Scientist: The target is a flavoprotein from Micromonospora, possibly just one domain of it.

Target sequence: MPGKTRSPVLHLVVCGTGPAAELAPFITACQDLCWQVHVITTPEAAGREDHARLADLTHHPVRPDERAEALHPLPPADAFAVAPASFDLVNRWAYGFNDSLALRLLNEATAVGLPVVAVPAPEPALARHPAFAESLERLRHWGVTVTAPAVGHPGPWEAAARVVSTWTRFARVPAQPSPERARDAEDLATQPG

Starting minibinder: SIIKRILEELVRKIESGNFTKEEMESILRELMFYVVQLVAEMYSDNVEELVDLKEQALDAFMDGDYERMKKLFEQMIEVLKKI

Predicted starting complex, target first:
């Protein structure tokens, strides 16, 4: 079967009004790595006209909701990126809320164990709220790769592009690392190895 | 670190010869996952070297060259000391 040459499919969840200047280079970087990029927006993204620009960049329709998805079905995903990942989305996702297209797709991806990278971008006033830190920790335990504020490297968007570049082989991630390794993953997130 | 522990396990399994291709692939997928976490958290020449060695180890795995994989894993352990 000639399945080895098909372009992998990235579902890109866009939560809010992050700087468009960083999102376009991220999409381009993914495409340069031969990913098909399909954008899903969250309800928080409503009110921006970025849909037309995002459809132009990706060459695929933007899907904000189930009606749009029904009109233009998404191909099966090989991986997800959530960029930017808002305070609201991260908290809802971490606790299994399933009330938007974006959340439904992310919950399904999490259950299957697909590779997912999230770029947290909470409002500054909410960034230190303990619920957010707890939610990010829950996502990490499920195998979601969460970019952190840069220490000695470029911003989190470039980190996300590097993460995607490492997925070009073995795109699937184990759904549950061993319990011993999962506990050590917490140490890795807080203490560089 | 968890990456070091996985690499040491991989080296020991190759030295013993007591493994299946499926077991090796499973442990490699765990290794890849944690290397991805490191890439998400930091950037340095040493992290880039670790990623390059990881890619070479994947090539060796595809070729069935377990002796080369072992040497690459040992190099990765040394690079980790710099991180």
């Amino acid at each position: 079967m000639p399945g080895k040459t098909r372009s992998p499919v990235l579902h890109l969840v866009v939560c809010g009004t992050g700087p468009a200047a960083e999102l376009a280079p991220f999409i381009t970087a993914c495409q340069d790595l031969c990913w098909q990029v399909h954008v899903i927006t969250t309800p928080e993204a409503a009110g921006r006209e970025d849909h037309a620009r995002l459809a132009d960049l990706t060459h695929h329709p933007v899907r904000p909701d189930e009606r749009a998805e029904a009109l233009h079905p998404l191909p099966p995903a090989d991986a997800f990126a959530v960029a930017p990942a808002s305070f609201d989305l991260v908290n809802r996702w971490a606790y299994g809320f399933n009330d938007s297209l974006a959340l439904r797709l992310l919950n399904e991806a999490t259950a299957v164990g697909l590779p997912v990278v999230a770029v947290p971008a909470p409002e500054p006033a909410l960034a230190r709220h303990p619920a957010f830190a707890e939610s990010l920790e829950r996502l990490r335990h499920w195998g979601v790769t969460v970019t952190a504020p840069a220490v000695g490297h470029p911003g989190p968007w470039e980190a996300a592009a590097r993460v995607v570049s490492t997925w070009t082989r073995f795109a699937r991630v184990p759904a549950q690392p061993s319990p011993e390794r999962a506990r050590d993953a917490e140490d890795l997130a807080t203490q560089p190895g | 670190s968890i990456i070091k522990r996985i690499l040491e396990e991989l080296v020991r399994k190759i030295e013993s010869g007591n493994f299946t291709k499926e077991e090796m692939e499973s442990i490699l997928r765990e290794l890849m996952f944690y290397v991805v976490q490191l890439v998400a958290e930091m950037y340095s020449d040493n992290v880039e070297e670790l990623v390059d060695l990881k890619e070479q180890a994947l090539d060796a795995f595809m070729d069935g060259d377990y002796e080369r994989m072992k040497k690459l894993f040992e190099q990765m352990i040394e690079v980790l000391k710099k991180i």

Every structure and binding effect discussed here is predicted by computation, not measured.

What does the first trial, V39I in the binder's second helix, do?

Colleague: It ranks far better and becomes the parent sequence. Val39 packs against the target's Arg162 and Val163, with a backbone hydrogen bond to Arg162; the larger Ile39 keeps only the Arg162 packing. The binder shifts, and its loop residue Tyr43 trades the target's His153 and Arg162 for Ala148 and Gly155. The gain may come from that repositioning, since the local contacts don't explain it.

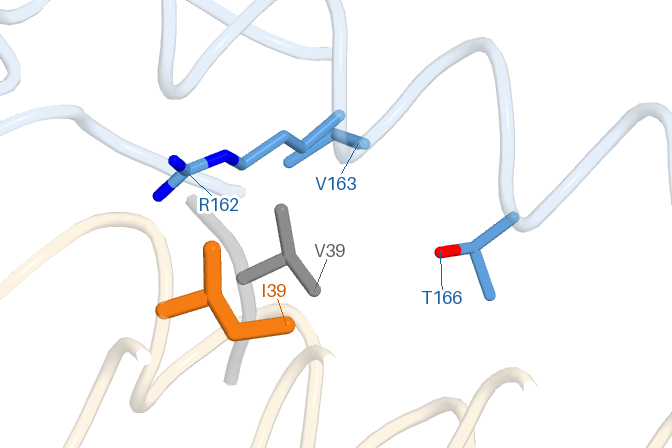
V39I beside the target's Arg162, Val163 and Thr166, with the old side chain gray, the new one orange and target residues blue. In every panel, a dashed line is a polar contact in that particular model; the text goes by what most predictions agree on, which may be fewer bonds.

Scientist: How about K54L, in the third helix?

Colleague: The modelled interface improves greatly, so this replacement is carried forward too. Lys54 hydrogen-bonds to the target's Thr166, whereas Leu54 lies against its Phe170. As the binder resettles, its Val35 and Val36 also reach Phe170, and Val36 meets the target's Trp167. An uncharged side chain probably suits this aromatic patch better than lysine.

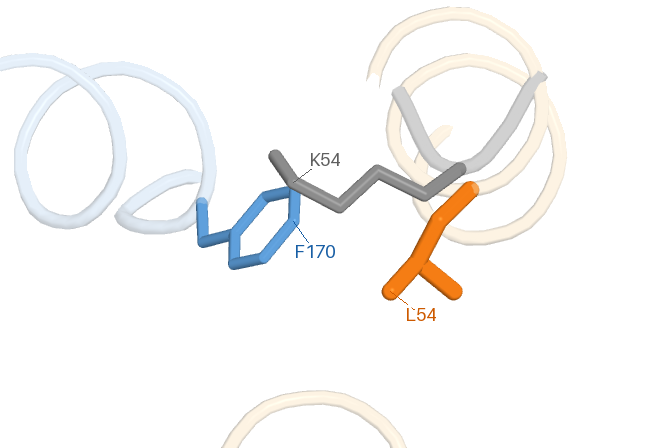
K54L near the target's Phe170, with the old binder overlaid on the new pose.

Scientist: And V51L/L58N/M62L, all in that helix?

Colleague: The predicted effect is strongly negative. Leu51 adds the target's Arg169 to its Phe170 contact, but polar Asn58 gives up leucine's packing on Phe170, and Leu62 loses methionine's faint contacts. The binder's Val35 also leaves Phe170. Uncovering that ring may be costly, though no single replacement can be blamed.

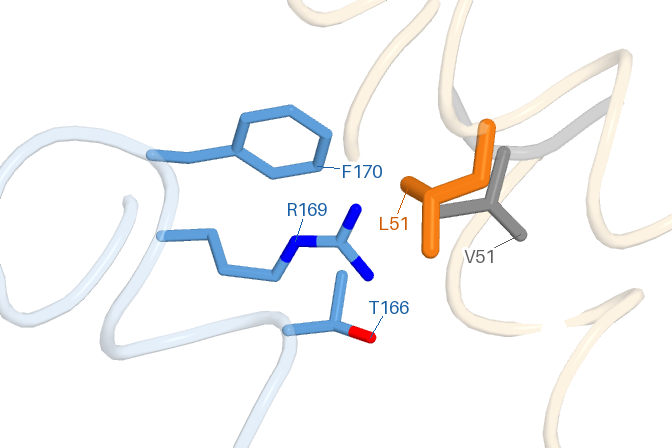
V51L with the target's Thr166, Arg169 and Phe170.

Scientist: What happens with A40G?

Colleague: It is inferior to the parent sequence by the score. Ala40 rests on the target's Thr147, while Gly40 instead makes a backbone hydrogen bond with its Ala148. That bond apparently cannot repay the lost methyl group, and glycine also tends to destabilize helices.

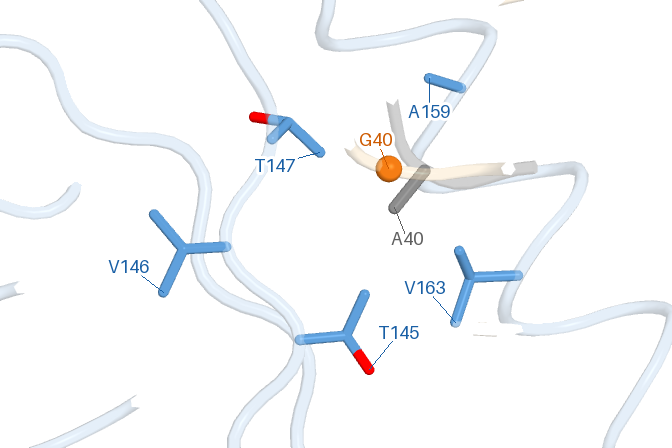
A40G near the target's Thr145, Thr147 and Val163.

Scientist: Next is E48Y.

Colleague: It is predicted to weaken binding substantially. Glu48 forms a salt bridge with the target's Arg169; neutral Tyr48 only grazes its Arg162. The binder moves, pulling Val35 and Val36 off the aromatic patch. Losing the charge pair is a likely cause, perhaps compounded by tyrosine's bulk.

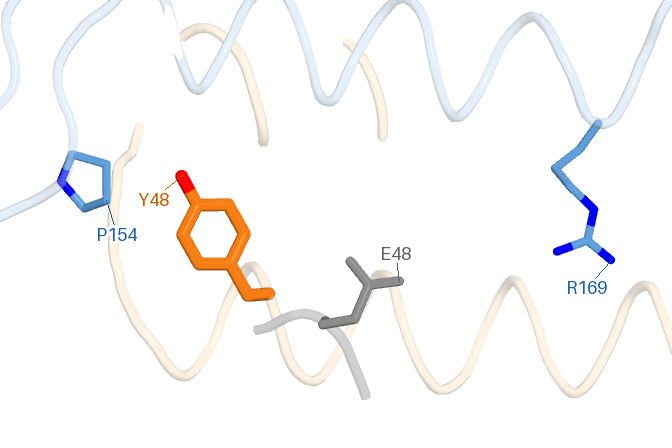
E48Y with the target's Pro154 and Arg169.

Scientist: What about E55M?

Colleague: This ranks worse. Glu55 makes salt bridges to the target's Arg169 and Arg172. Met55 still lies along Arg169 and gains Phe170, but cannot pair with either charge, and the binder's Val35 and Val51 slip off Phe170. The position seems to need its carboxylate more than extra nonpolar surface.

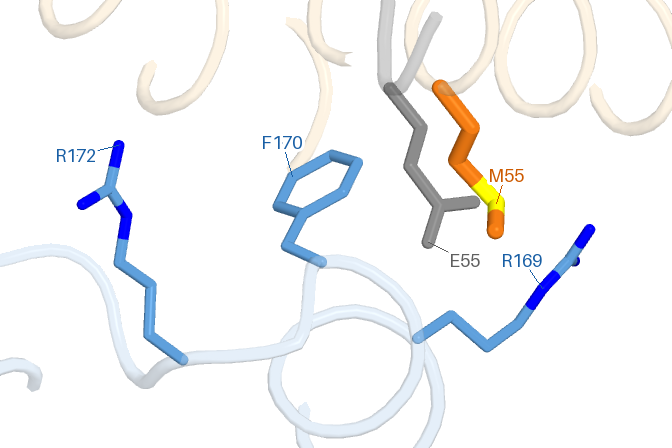
E55M among the target's Arg169, Phe170 and Arg172.

Scientist: How does M32W/E48Q/D59Y fare?

Colleague: The modelled interface deteriorates sharply. Trp32 extends methionine's contacts with the target's Phe170 and Val173 to Arg172 and Pro174. However, Gln48 loses the salt bridge to the target's Arg169, and Tyr59 loses the one to Arg172. Removing two acids plausibly outweighs the added packing, but the replacements are not separated here.

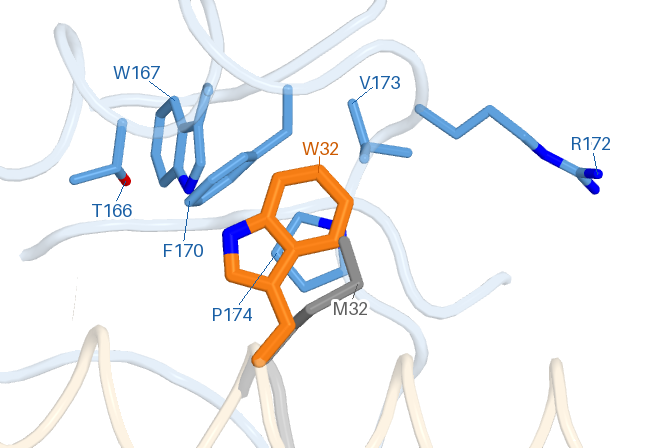
M32W near the target's Phe170, Arg172, Val173 and Pro174, with the old binder overlaid on the new pose.

Scientist: And D52N on its own?

Colleague: The predicted effect is neutral, and the parent sequence stays. Asp52's salt bridge with the target's Arg169 becomes a hydrogen bond from Asn52. That may suffice because the binder's Glu48 and Glu55 already pair with this arginine. The pose also shifts, adding a salt bridge from the binder's Glu30 to the target's Arg183.

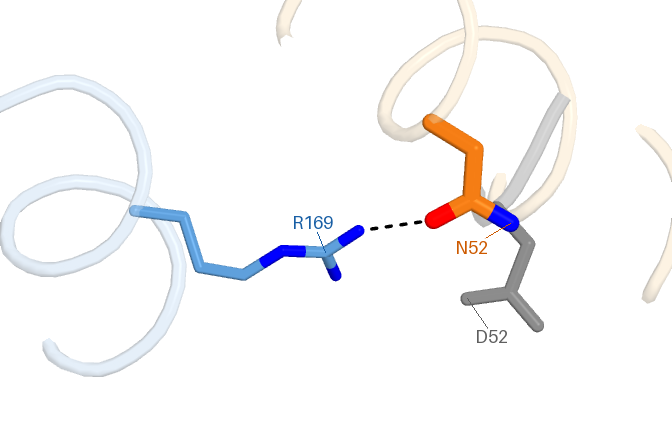
D52N beside the target's Arg169.

Scientist: What comes of E22I/F33H/A40M?

Colleague: Together they rank worse. Position 22 has no lasting target contact either way, and His33 sits on the target's Gly143 as phenylalanine does. Met40 reaches beyond the target's Thr147 to Val117, Thr145, Ala159 and Val163, while the binder's Val36 and Ile39 lose Trp167 and Val163, respectively. Methionine may crowd its neighbours, though the other replacements could contribute.

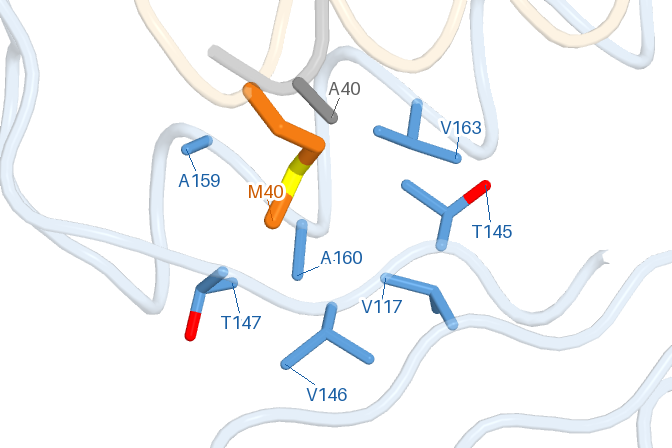
A40M among the target's Val117, Thr145, Thr147, Ala159 and Val163.

Scientist: Then R29F/M32F/L58F?

Colleague: The combination is predicted to weaken binding. Phe29, like the arginine, only skims the target. Phe32 exchanges the target's Val173 for Thr166, Phe58 adds Val173, and both keep Phe170. The binder shifts, and its Val35 and Val36 leave that ring. Several rigid aromatics may fit less well together than the flexible side chains they replace.

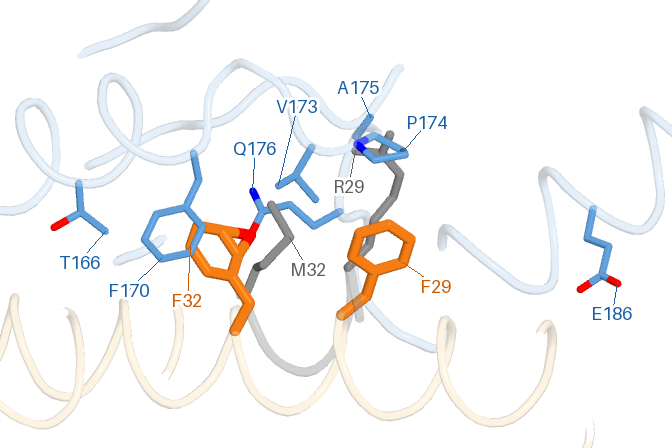
M32F and R29F near the target's Thr166, Phe170, Val173 and Pro174.

Scientist: What does M42G do, in the binder's loop?

Colleague: It ranks about level with the parent sequence and is not kept. Met42 only brushes the target's Arg162, and Gly42 makes no regular contact, so there is probably little to lose.

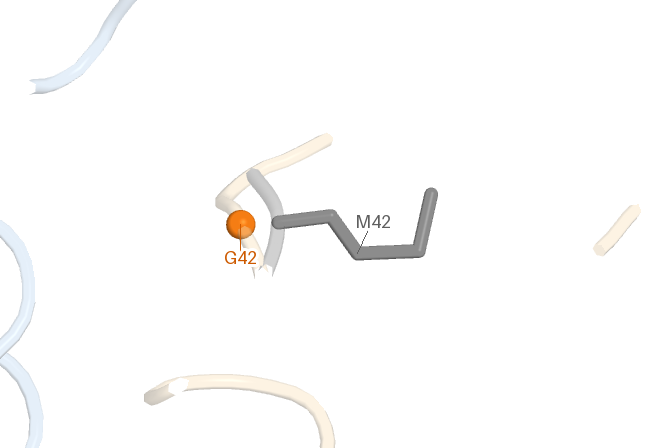
M42G, with no target residue close enough to be drawn.

Scientist: And R29I?

Colleague: The score hardly changes, so arginine stays. Arg29 lightly touches the target's Val173, Pro174 and Gln176, while Ile29 packs against Pro174, Gln176 and Pro177. Closer contact with this target loop brings no evident reward.

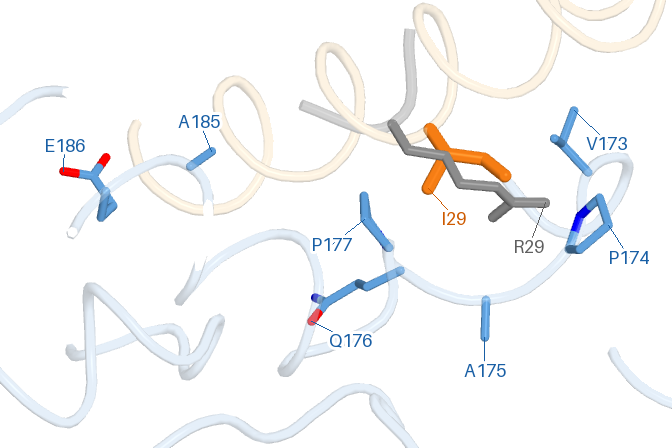
R29I along the target's Val173, Pro174, Gln176 and Pro177.

Scientist: How does L54Y compare?

Colleague: It is roughly equal by the score, and leucine is retained. Leu54 packs on the target's Phe170, but Tyr54 merely grazes it and Thr166. The binder's Val35 and Val36 leave the aromatic patch, while its first three residues meet the target's Arg181, Leu188 and Ala189. Those gains may compensate; evidently, losing the valine contacts does not always lower the ranking.

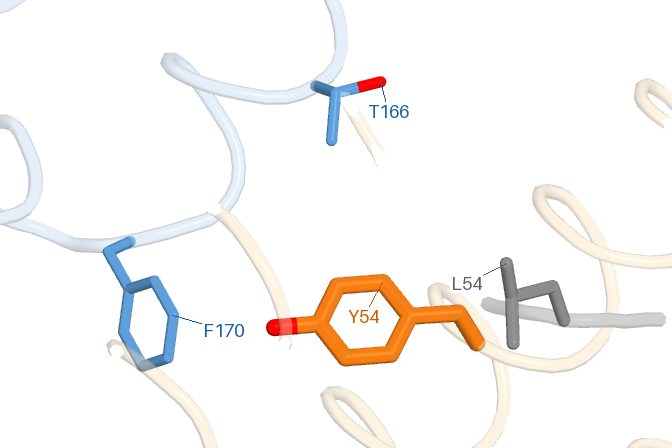
L54Y with the target's Thr166 and Phe170.

Scientist: What about A40Y/E41L/E48D?

Colleague: It ranks far worse, and the binder cannot be placed with confidence. In the parent sequence, Ala40 touches the target's Thr147, Glu41 has no consistent partner, and Glu48 pairs with the target's Arg169. Tyrosine might be too large and aspartate too short, but without reliable new contacts that is conjecture.

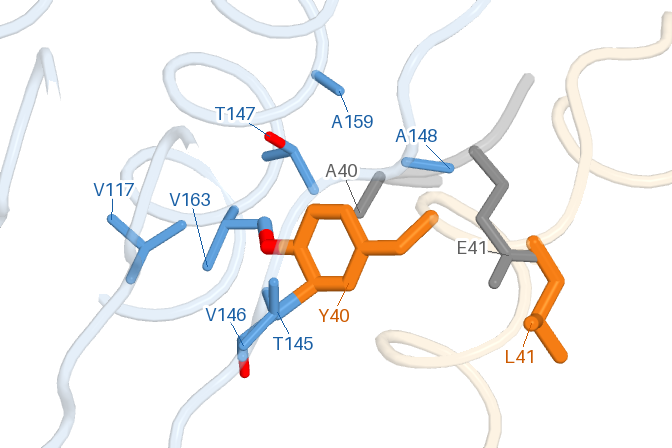
A40Y and E41L near the target's Thr145, Thr147, Ala148 and Val163.

Scientist: And S26E/M32Q/I39V?

Colleague: The predicted effect is positive, making this the new parent sequence. Neither serine nor glutamate at 26 holds a target contact. Gln32 keeps the target's Phe170 but drops Val173. The restored Val39 packs on the target's Arg162 and Val163, without Ile39's backbone hydrogen bond. In the shifted pose, the binder's Gln37 hydrogen-bonds to the target's Thr145, and its Val51 gains Thr166 and Arg169. This trial alone cannot apportion the credit.

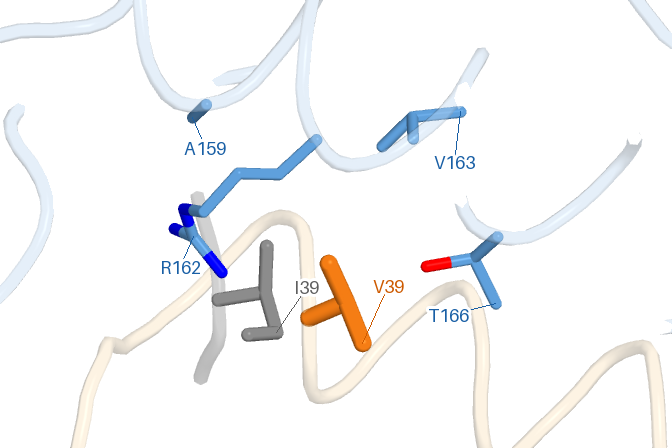
I39V beside the target's Ala159, Arg162, Val163 and Thr166.

Scientist: What does reversing one of those, Q32M, do?

Colleague: The modelled interface is about as good, so glutamine stays. Both side chains touch the target's Phe170, and methionine regains Val173 to no clear benefit. The previous gain therefore probably comes from S26E, I39V or both.

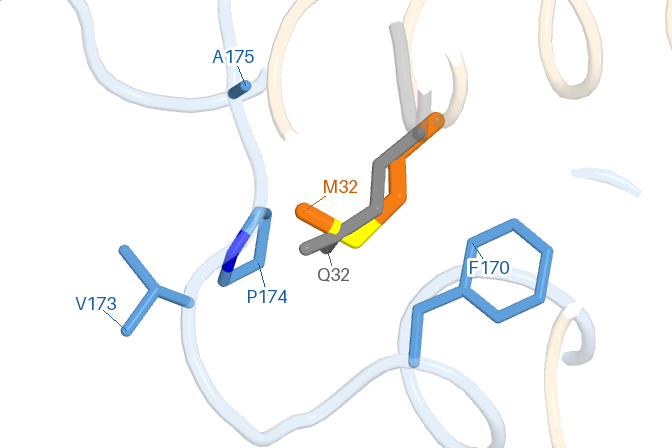
Q32M near the target's Phe170, Val173 and Pro174.

Scientist: And V39L?

Colleague: This is inferior by the score. Leu39 keeps the target's Arg162 but loses Val163. Despite some new contacts nearby, the binder's Val35 loses the target's Phe170, Val36 loses Trp167, and Gln37 trades its Thr145 hydrogen bond for one to Val146's backbone. Valine and isoleucine both branch next to the backbone, a shape that may fit here better than leucine's.

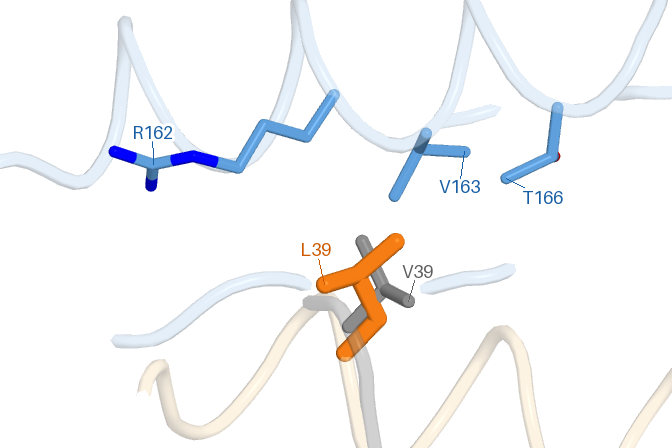
V39L with the target's Arg162, Val163 and Thr166.

Scientist: Which design comes out best overall?

Colleague: The one carrying S26E/M32Q/K54L, with position 39 back at valine. It ranks far better than the start, and its interface is confidently predicted.

Final sequence: SIIKRILEELVRKIESGNFTKEEMEEILRELQFYVVQLVAEMYSDNVEELVDLLEQALDAFMDGDYERMKKLFEQMIEVLKKI

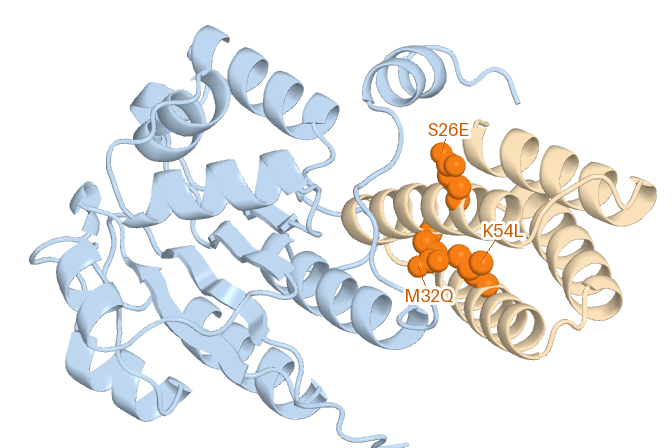
The final complex, with the target pale blue, the binder pale orange and side chains that differ from the start as orange spheres.

Scientist: So what does this target want from a binder?

Colleague: The predictions favor a nonpolar core bordered by acids. The binder's Val35, Val36, Val51, Leu54 and Leu58 gather around the target's Phe170, with Val36 also reaching Val163 and Trp167. Leucine or tyrosine at 54 is preferable to lysine, and position 32 accepts glutamine or methionine.

Alongside, the binder's Glu48, Asp52, Glu55 and Asp59 pair with the target's Arg169 and Arg172. The evidence for keeping an acid is clearest at 48 and 55, while 52 tolerates asparagine.

Toward the target's Arg162 and Val163, the predictions favor valine or isoleucine at binder position 39, depending on the surrounding sequence, and alanine at 40. The binder's Gln37 hydrogen-bonds to the target's Thr145, and its Tyr43 packs against His153 and Arg162. Positions 29 and 42 appear forgiving.

Avoid leucine at 39, glycine at 40 and trading the glutamates at 48 or 55 for hydrophobic residues. Bulky side chains at 32 or 40 and asparagine at 58 are also suspect, although they appear only in combinations.